# Mutating a minibinder against a Pseudomonas DUF2384 protein

The target was a DUF2384 domain-containing protein from Pseudomonas, possibly a single domain of it.

Target sequence: MRYWIVDGCAEEAGWVRLGIPAQGDALLTLIRAGFPFCILERVGHEFQLTPKQLRERLAIPASTLRRRRQSGRFTPGESDQLFQLVGVLTCVYALFEGDVAQAQAWMGKPMYGLGGRCANDMLGTQVERQALLTLVGQIEHGVLS

Starting minibinder: MLERVIRLIRKVPSMTEENIQKVKEEADSTFPRIADRIMRKYPDESEEEIGSKIIRVVKLEFR

Predicted structure:
């Protein structure tokens, strides 16, 4: 649990703009109820990602996403995945202090520390997201080899 | 910006000219922005300590 909450990377104003409580009982309640679909649209706007890019990174089939748009809410599992994605993106974008173009360029860059993968390819599972967060932490704090 | 980064990493005893050349080749990449953030985040650390942190980023990218 500790790794999906990265205090040094999370901007409170960013979480408020998305309508997502960053932690605590309010977050747990919202995840169990299912995130309103509009949160996905806010995430796309905040990180300048297309609906296609978001769907692919969340591993949600297009037909499923269409049904969620119609119903107005994600499942708890989908909401958890979206929360985890936002946490990772927040940490990466914080390295570039809100410069979206630089953050996106970095995420497309092959990295030796990721075994030659790009950060964009490390977003589909929690194990991969955690590995990326570890790399970001190494860069941010200059520790561990 | 890049010139400051090069000066700092040259102070690290383990830095090689090959690594310095790789950093110069990254002049138009995202690397200088990360290095600048490190320099601003740790104002009380020595230049050698800052250089070592920057070298760690180099190794994460293309070691």
């Amino acid at each position: 649990m500790r790794y999906w909450i990265v205090d040094g990377c999370a901007e409170e104003a960013g979480w408020v703009r998305l309508g997502i409580p960053a932690q605590g009982d309010a977050l747990l309640t919202l995840i169990r109820a299912g995130f309103p679909f509009c949160i996905l649209e806010r995430v796309g706007h905040e990180f300048q990602l297309t609906p296609k890019q978001l769907r692919e990174r969340l591993a949600i089939p297009a037909s499923t996403l269409r049904r969620r748009r119609q119903s107005g809410r994600f499942t708890p599992g989908e909401s958890d995945q979206l929360f985890q994605l936002v946490g990772v993106l927040t940490c990466v974008y914080a390295l570039f202090e809100g410069d979206v173009a630089q953050a996106q360029a970095w995420m497309g860059k092959p990295m030796y520390g990721l075994g030659g993968r790009c950060a964009n390819d490390m977003l589909g599972t929690q194990v991969e997201r955690q590995a990326l967060l570890t790399l970001v932490g190494q860069i941010e704090h200059g520790v561990l080899s | 910006m890049l010139e400051r980064v090069i000066r700092l990493i040259r102070k690290v005893p383990s830095m090689t000219e090959e690594n310095i050349q790789k950093v110069k080749e990254e002049a138009d990449s995202t690397f200088p922005r990360i290095a600048d953030r490190i320099m601003r985040k740790y104002p009380d650390e020595s230049e050698e300590e800052i250089g070592s942190k920057i070298i760690r980023v180099v190794k994460l990218e293309f070691r």

The target site combined hydrophobic helical residues (L95, F96, W106, L135, I139), acidic side chains (E97, D99, E140), and loops spanning K109 to G113 and G142 to L144. The 63-residue binder met it mainly through helices 3 and 4. Throughout, positions up to 63 belong to the binder, and those from 94 upward to the target.

All structures and outcomes here were computed, not measured, and real binding may differ. Each design was made from, and compared with, the best design so far, called the baseline.

## V57->M and R63->E

V57 in helix 4 rested against target I139, and the terminal R63 against Y112. With these mutations, the predicted interaction was undermined. No reliable pose emerged, so crowding by methionine could not be separated from the charge reversal. The starting design remained the baseline.

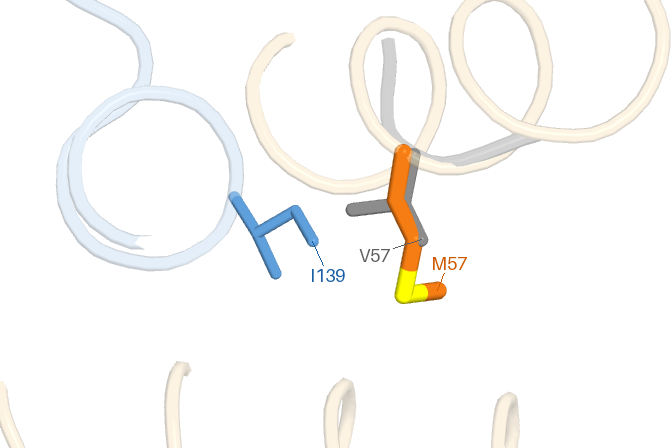
V57->M beside target I139, with the old side chain gray, the new one orange and target residues blue. Here and below, any dashes link polar atoms that lie close in one sampled model; the text follows the consensus of the predictions, so the two can differ.

## R37->A and F62->V

R37 in helix 3 formed salt bridges with target E97 and E140, touched L95 and hydrogen-bonded to the A94 backbone; F62 in helix 4 only grazed Y112. The prediction placed this pair below the baseline. Its pose was uncertain. Alanine cannot pair with acids, a plausible cost, although F62->V may have contributed.

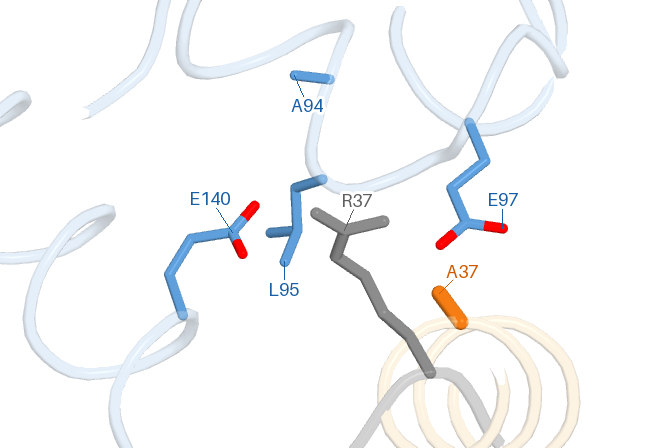
R37->A with target A94, L95, E97 and E140.

## R40->Y

R40, a turn further along helix 3, formed a salt bridge with target E97. Tyrosine was expected to make the binder inferior to the baseline. The complex could not be modelled confidently, but removing a positive charge beside an acid probably mattered.

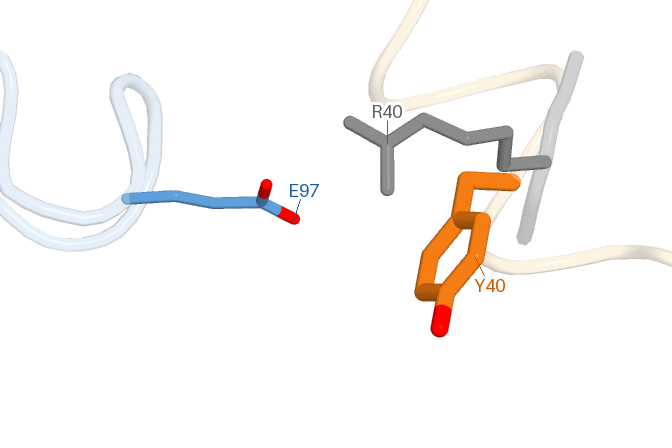
R40->Y beside target E97.

## R37->V

This design changed only R37, the partner of target E97 and E140. The computed verdict was an impaired binder. No dependable pose resulted; valine is short, uncharged and less suited to helices, and presumably could not replace arginine's polar contacts.

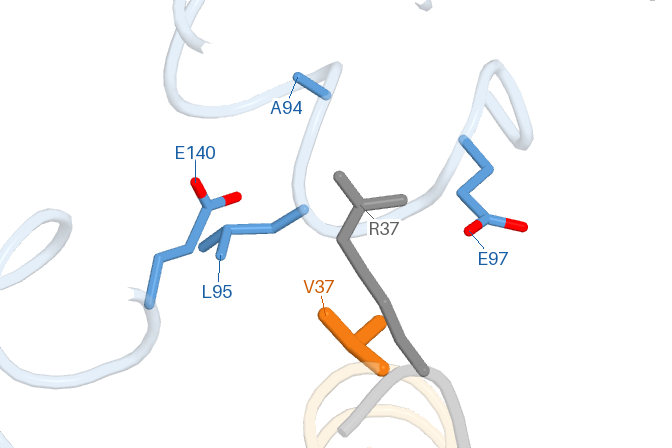
R37->V with target A94, L95, E97 and E140.

## I34->M

I34 in helix 3 lay against target F96 and I139. Set against the baseline, the methionine variant had inferior predicted binding. Its contacts were unresolved. Both side chains are hydrophobic, which suggested that isoleucine's compact, branched shape mattered too.

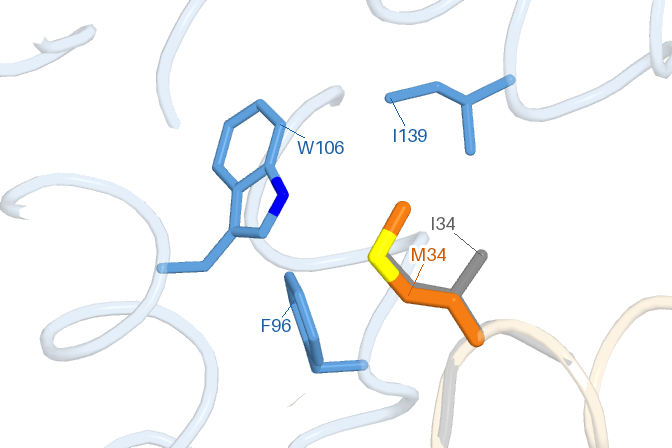
I34->M among target F96, W106 and I139.

## R56->F

R56 in helix 4 touched target G142 and hydrogen-bonded to its backbone. With phenylalanine, the modelled complex seemed about as tightly bound. The ring lay against Q138, G142, V143 and L144, but the hydrogen bond disappeared, as did binder E26's salt bridge with K109. Broader packing may have offset these losses. The baseline stayed.

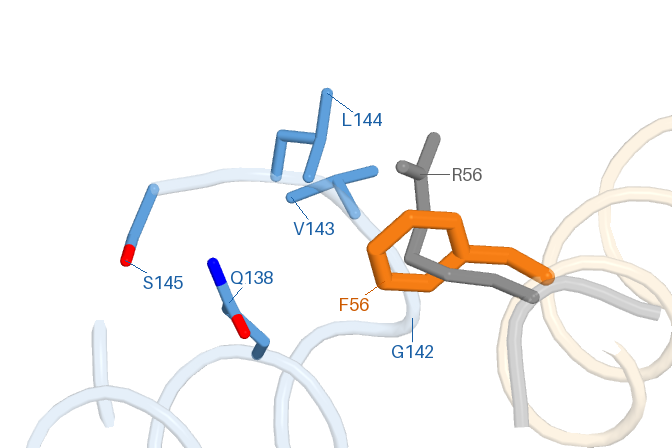
R56->F with target Q138 and G142 to S145.

## K59->L

K59 in helix 4 made only glancing contact with target Y112. Leucine there weakened the predicted interaction. The variant had no trustworthy pose, and so marginal a contact did not explain the loss.

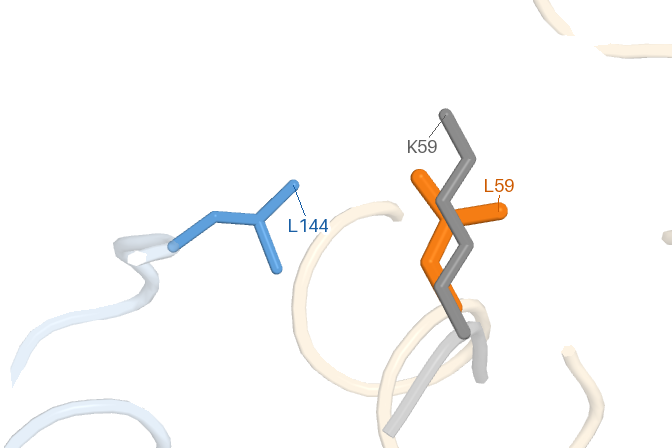
K59->L near target L144.

## I34->W and R37->H

I34 sat against target F96 and I139, while R37 reached E97 and E140. Modelling ranked the double mutation below the baseline, without a convincing pose. Tryptophan may have been too bulky, and histidine too short and too weakly charged; either could have been responsible.

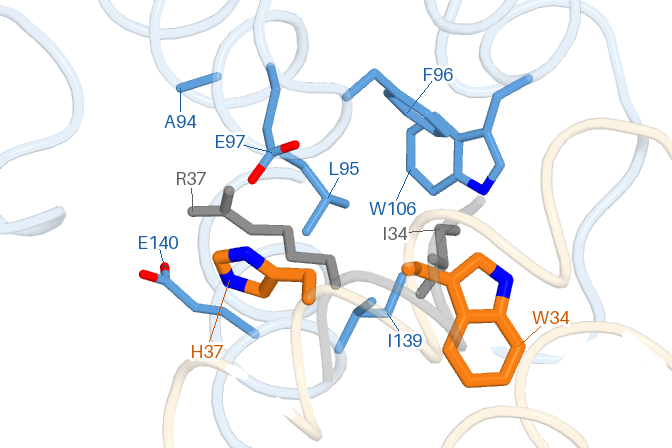
I34->W and R37->H with target residues including F96, E97, W106, I139 and E140.

## R37->F

Here an aromatic ring replaced the arginine that touched target L95 and paired with E97 and E140. For binding the target, the design was predicted to be inferior to the baseline. Its placement was uncertain. Since valine had also fared worse, hydrophobicity seemed no substitute for charge and hydrogen bonding here.

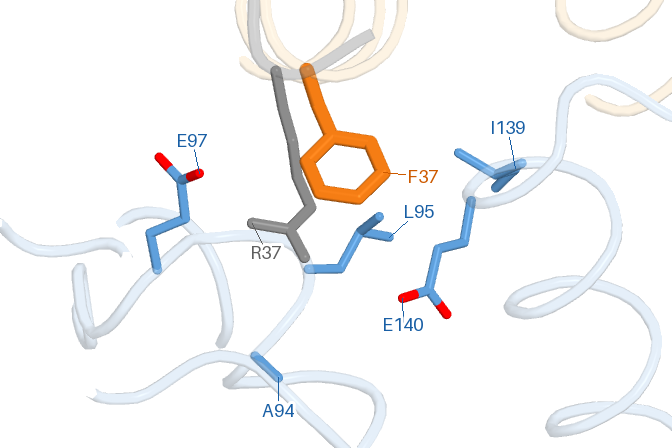
R37->F with target A94, L95, E97, I139 and E140.

## R56->Y and R63->N

R56 bonded to the target's G142 backbone, and R63 leaned on Y112. The predicted verdict was a roughly equivalent binder, so neither mutation was kept. Y56 packed much as phenylalanine had and hydrogen-bonded to Q138, while N63 still touched Y112. Losses elsewhere perhaps cancelled any gain: R33's packing against D99, Y42's bond to the E140 backbone and E61's salt bridge with K109.

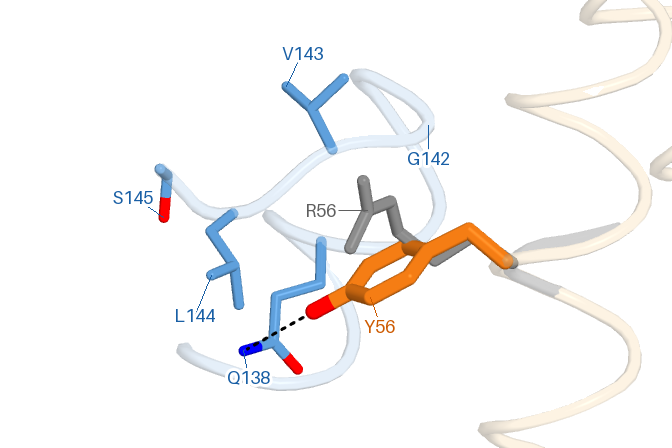
R56->Y with target Q138 and G142 to S145.

## F31->G

F31 in helix 3 scarcely reached target K109. Compared with the baseline, the glycine variant showed poorer computed binding and no settled pose. Target contacts did not account for this; exchanging a large hydrophobic residue for flexible glycine may have destabilized the binder itself.

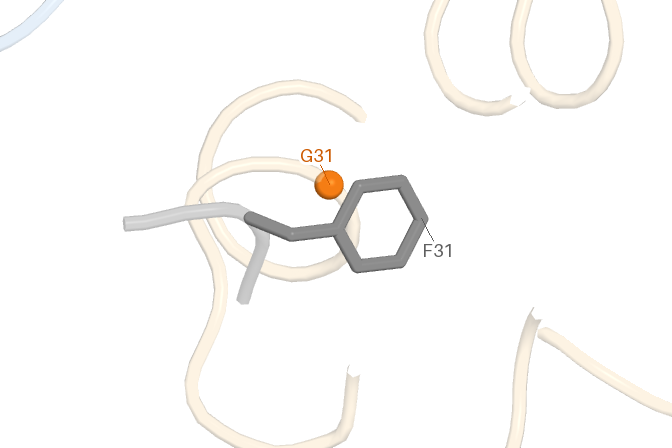
F31->G, with no target residue near enough to draw.

## F31->D and R56->Q

F31 brushed target K109, and R56 engaged G142. With both mutations, the modelled complex seemed more loosely bound, and its geometry was unreliable. A structural role for F31 would fit this result too, but glutamine's share was unknown.

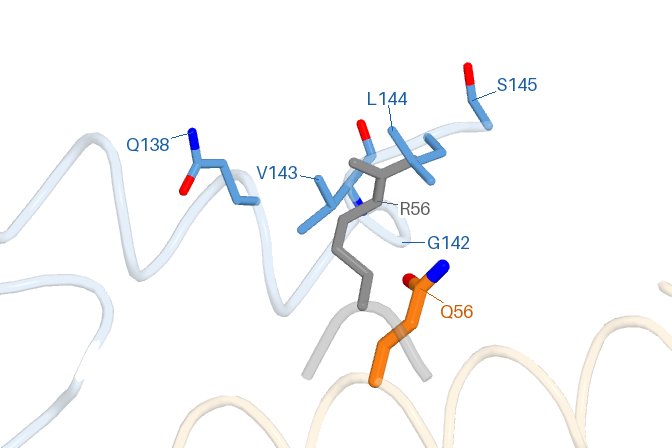
R56->Q with target Q138 and G142 to S145.

## D44->G

D44, in the loop between helices 3 and 4, had no persistent target contact. Due to this mutation, the predicted interaction was greatly reinforced, and the design became the baseline.

G44 made no steady contact either. Elsewhere, binder D28 packed against K109 and took over the salt bridge from E26, S29 hydrogen-bonded to Q102, and R33 stopped packing against D99. Glycine allows backbone angles that other residues resist, so it may have relaxed the loop and helped the helices settle on the target.

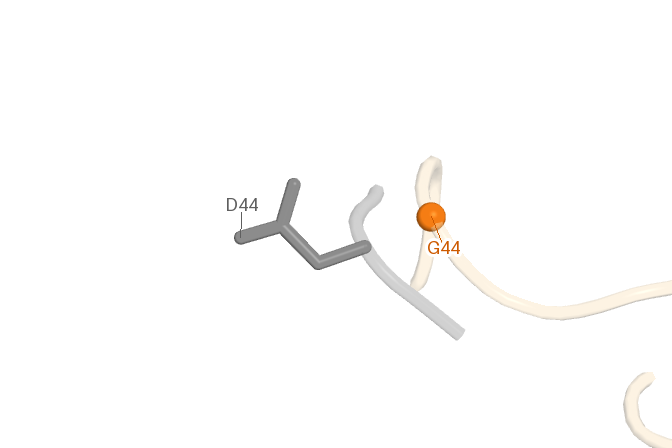
D44->G, with no target residue near enough to draw.

## Y42->I

In the new baseline, loop residue Y42 hydrogen-bonded to the target's H141 backbone. The calculation put the isoleucine variant below that baseline. I42 had no lasting target contact, although R37 gained packing against E140. Isoleucine probably lacked the reach and hydroxyl group needed here.

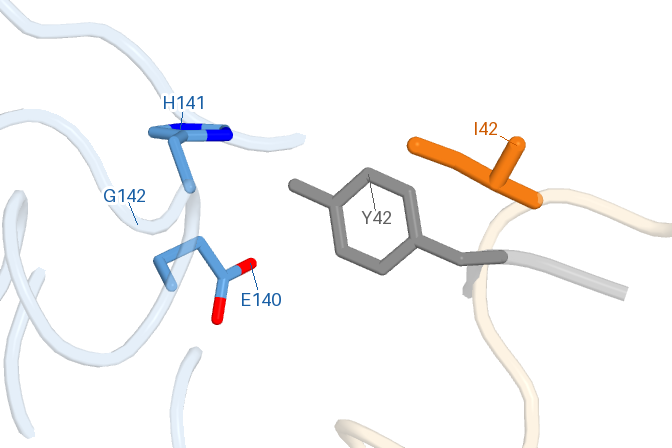
Y42->I with target E140, H141 and G142.

## K53->R

K53 in helix 4 rested against target G142. Arginine was expected to make the binder far superior to the baseline, and was carried forward with G44.

R53 kept that contact and hydrogen-bonded to the H141 backbone, plausibly because its guanidinium group suits a backbone carbonyl. Other contacts shifted too. I34 traded W106 for I139, Y42 gained a hydrogen bond to H141 and R56 reached L144, while R37 and K41 lost bonds to the backbones of A94 and E140, respectively.

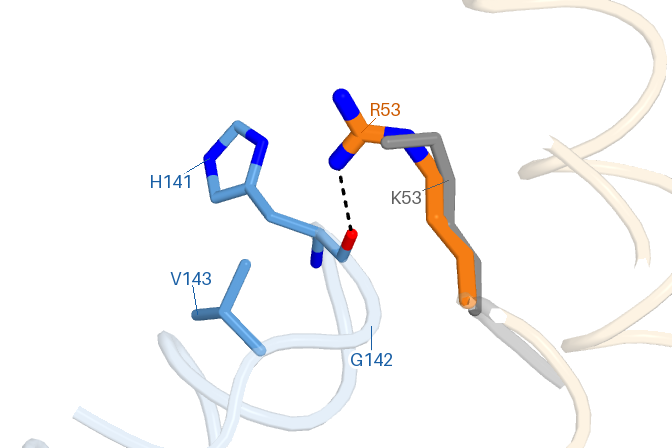
K53->R with target H141, G142 and V143.

## P32->F and R63->W

P32 in helix 3 had no stable target contact, and R63 now only skimmed Y112. The computed verdict was an improved binder, and both mutations joined the baseline. W63 made a backbone hydrogen bond to Y112, whereas F32 found no steady partner. That bond may have helped, or removing proline may have steadied the helix, but neither mutation was tested alone.

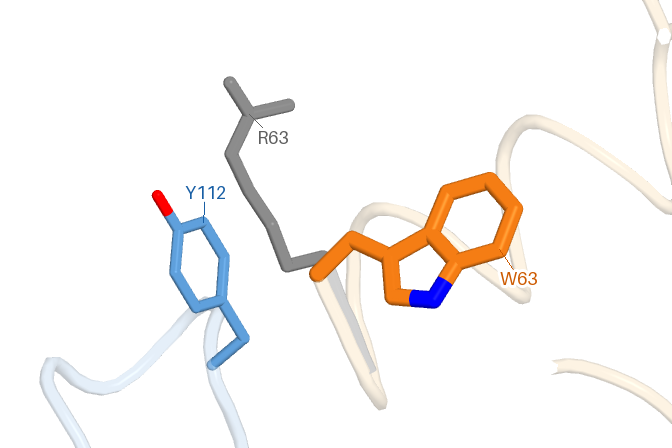
R63->W beside target Y112.

## R56->G and V57->N

R56 now lay along target G142, V143 and L144, still bonding to the G142 backbone, and V57 touched I139. Against the baseline, this design's predicted binding was far inferior.

G56 hardly reached V143, while N57 stayed against I139 and hydrogen-bonded to its backbone. L144 gained contact with R53 but lost L60, and E61 lost its bond to W106. Reduced packing, a more flexible helix and a polar group on a hydrophobic surface could all have contributed.

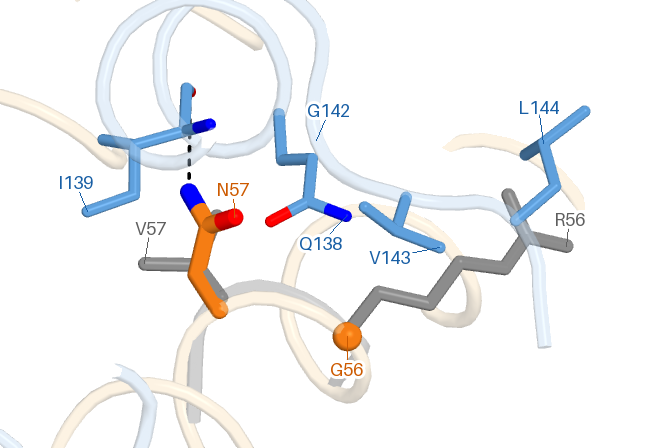
R56->G and V57->N with target Q138, I139 and G142 to L144.

## E61->R

E61 in helix 4 formed a salt bridge with target K109, hydrogen-bonded to W106, touched M111 and paired backbone to backbone with Y112. With arginine, the modelled complex seemed far more loosely bound. No credible pose remained; the charge reversal probably turned attraction to K109 into repulsion.

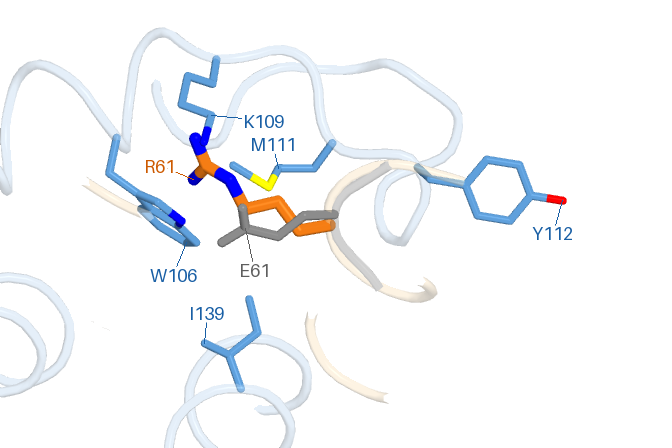
E61->R laid onto the baseline's pose, with target W106, K109, M111, Y112 and I139.

## L60->W

L60 in helix 4 nestled among target L135, Q138, I139 and L144, with a backbone hydrogen bond to G113. Tryptophan severely undermined the predicted interaction. W60 kept that bond and most neighbours, exchanging packing against Q138 for G113, while D28 stopped packing against K109. These modest changes did not fully explain the drop, though the ring may have been too large.

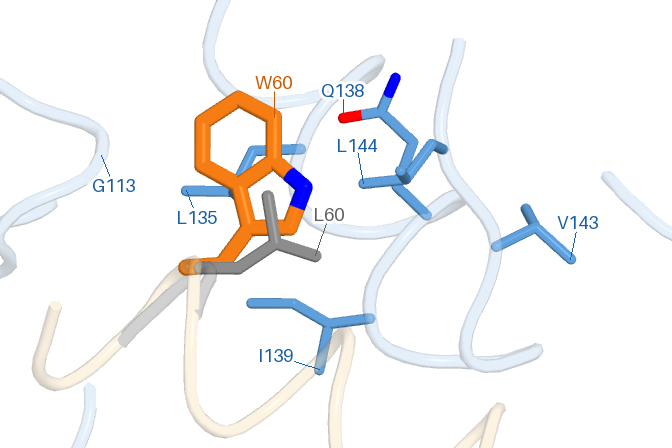
L60->W among target G113, L135, Q138, I139, V143 and L144.

## The design with P32->F, D44->G, K53->R and R63->W

The best design overall carried these four mutations and ranked far above the start in predicted binding.

Final sequence: MLERVIRLIRKVPSMTEENIQKVKEEADSTFFRIADRIMRKYPGESEEEIGSRIIRVVKLEFW

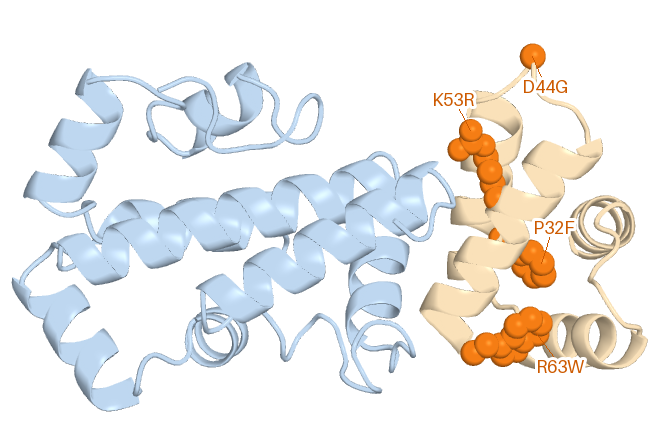
The whole final complex, with the target pale blue, the binder pale orange and side chains that differ from the start as orange spheres.

## What this target wanted from a binder

The predictions favored a closely fitted, largely hydrophobic centre, with binder T30 and I34 against target F96, and I34, V57 and L60 against I139. Moderate size and branching seemed to suit it, since methionine at 34 and tryptophan at 60 both fared worse.

Around that centre, they favored complementary charges. Long, basic R33, R37, R40 and K41 faced the target's E97, D99 and E140, while acidic D28 and E61 met K109. Near H141 and G142, the preferred residues were tyrosine at 42 and arginine at 53, both able to donate hydrogen bonds. Position 56 appeared to accept either arginine or an aromatic ring.

The predictions argued against removing the charges at 37 and 40 or reversing the charge at 61. Positions with little or no target contact mattered as well: the models favored keeping F31 and K59, placing glycine in the loop at 44, and taking F32 together with W63.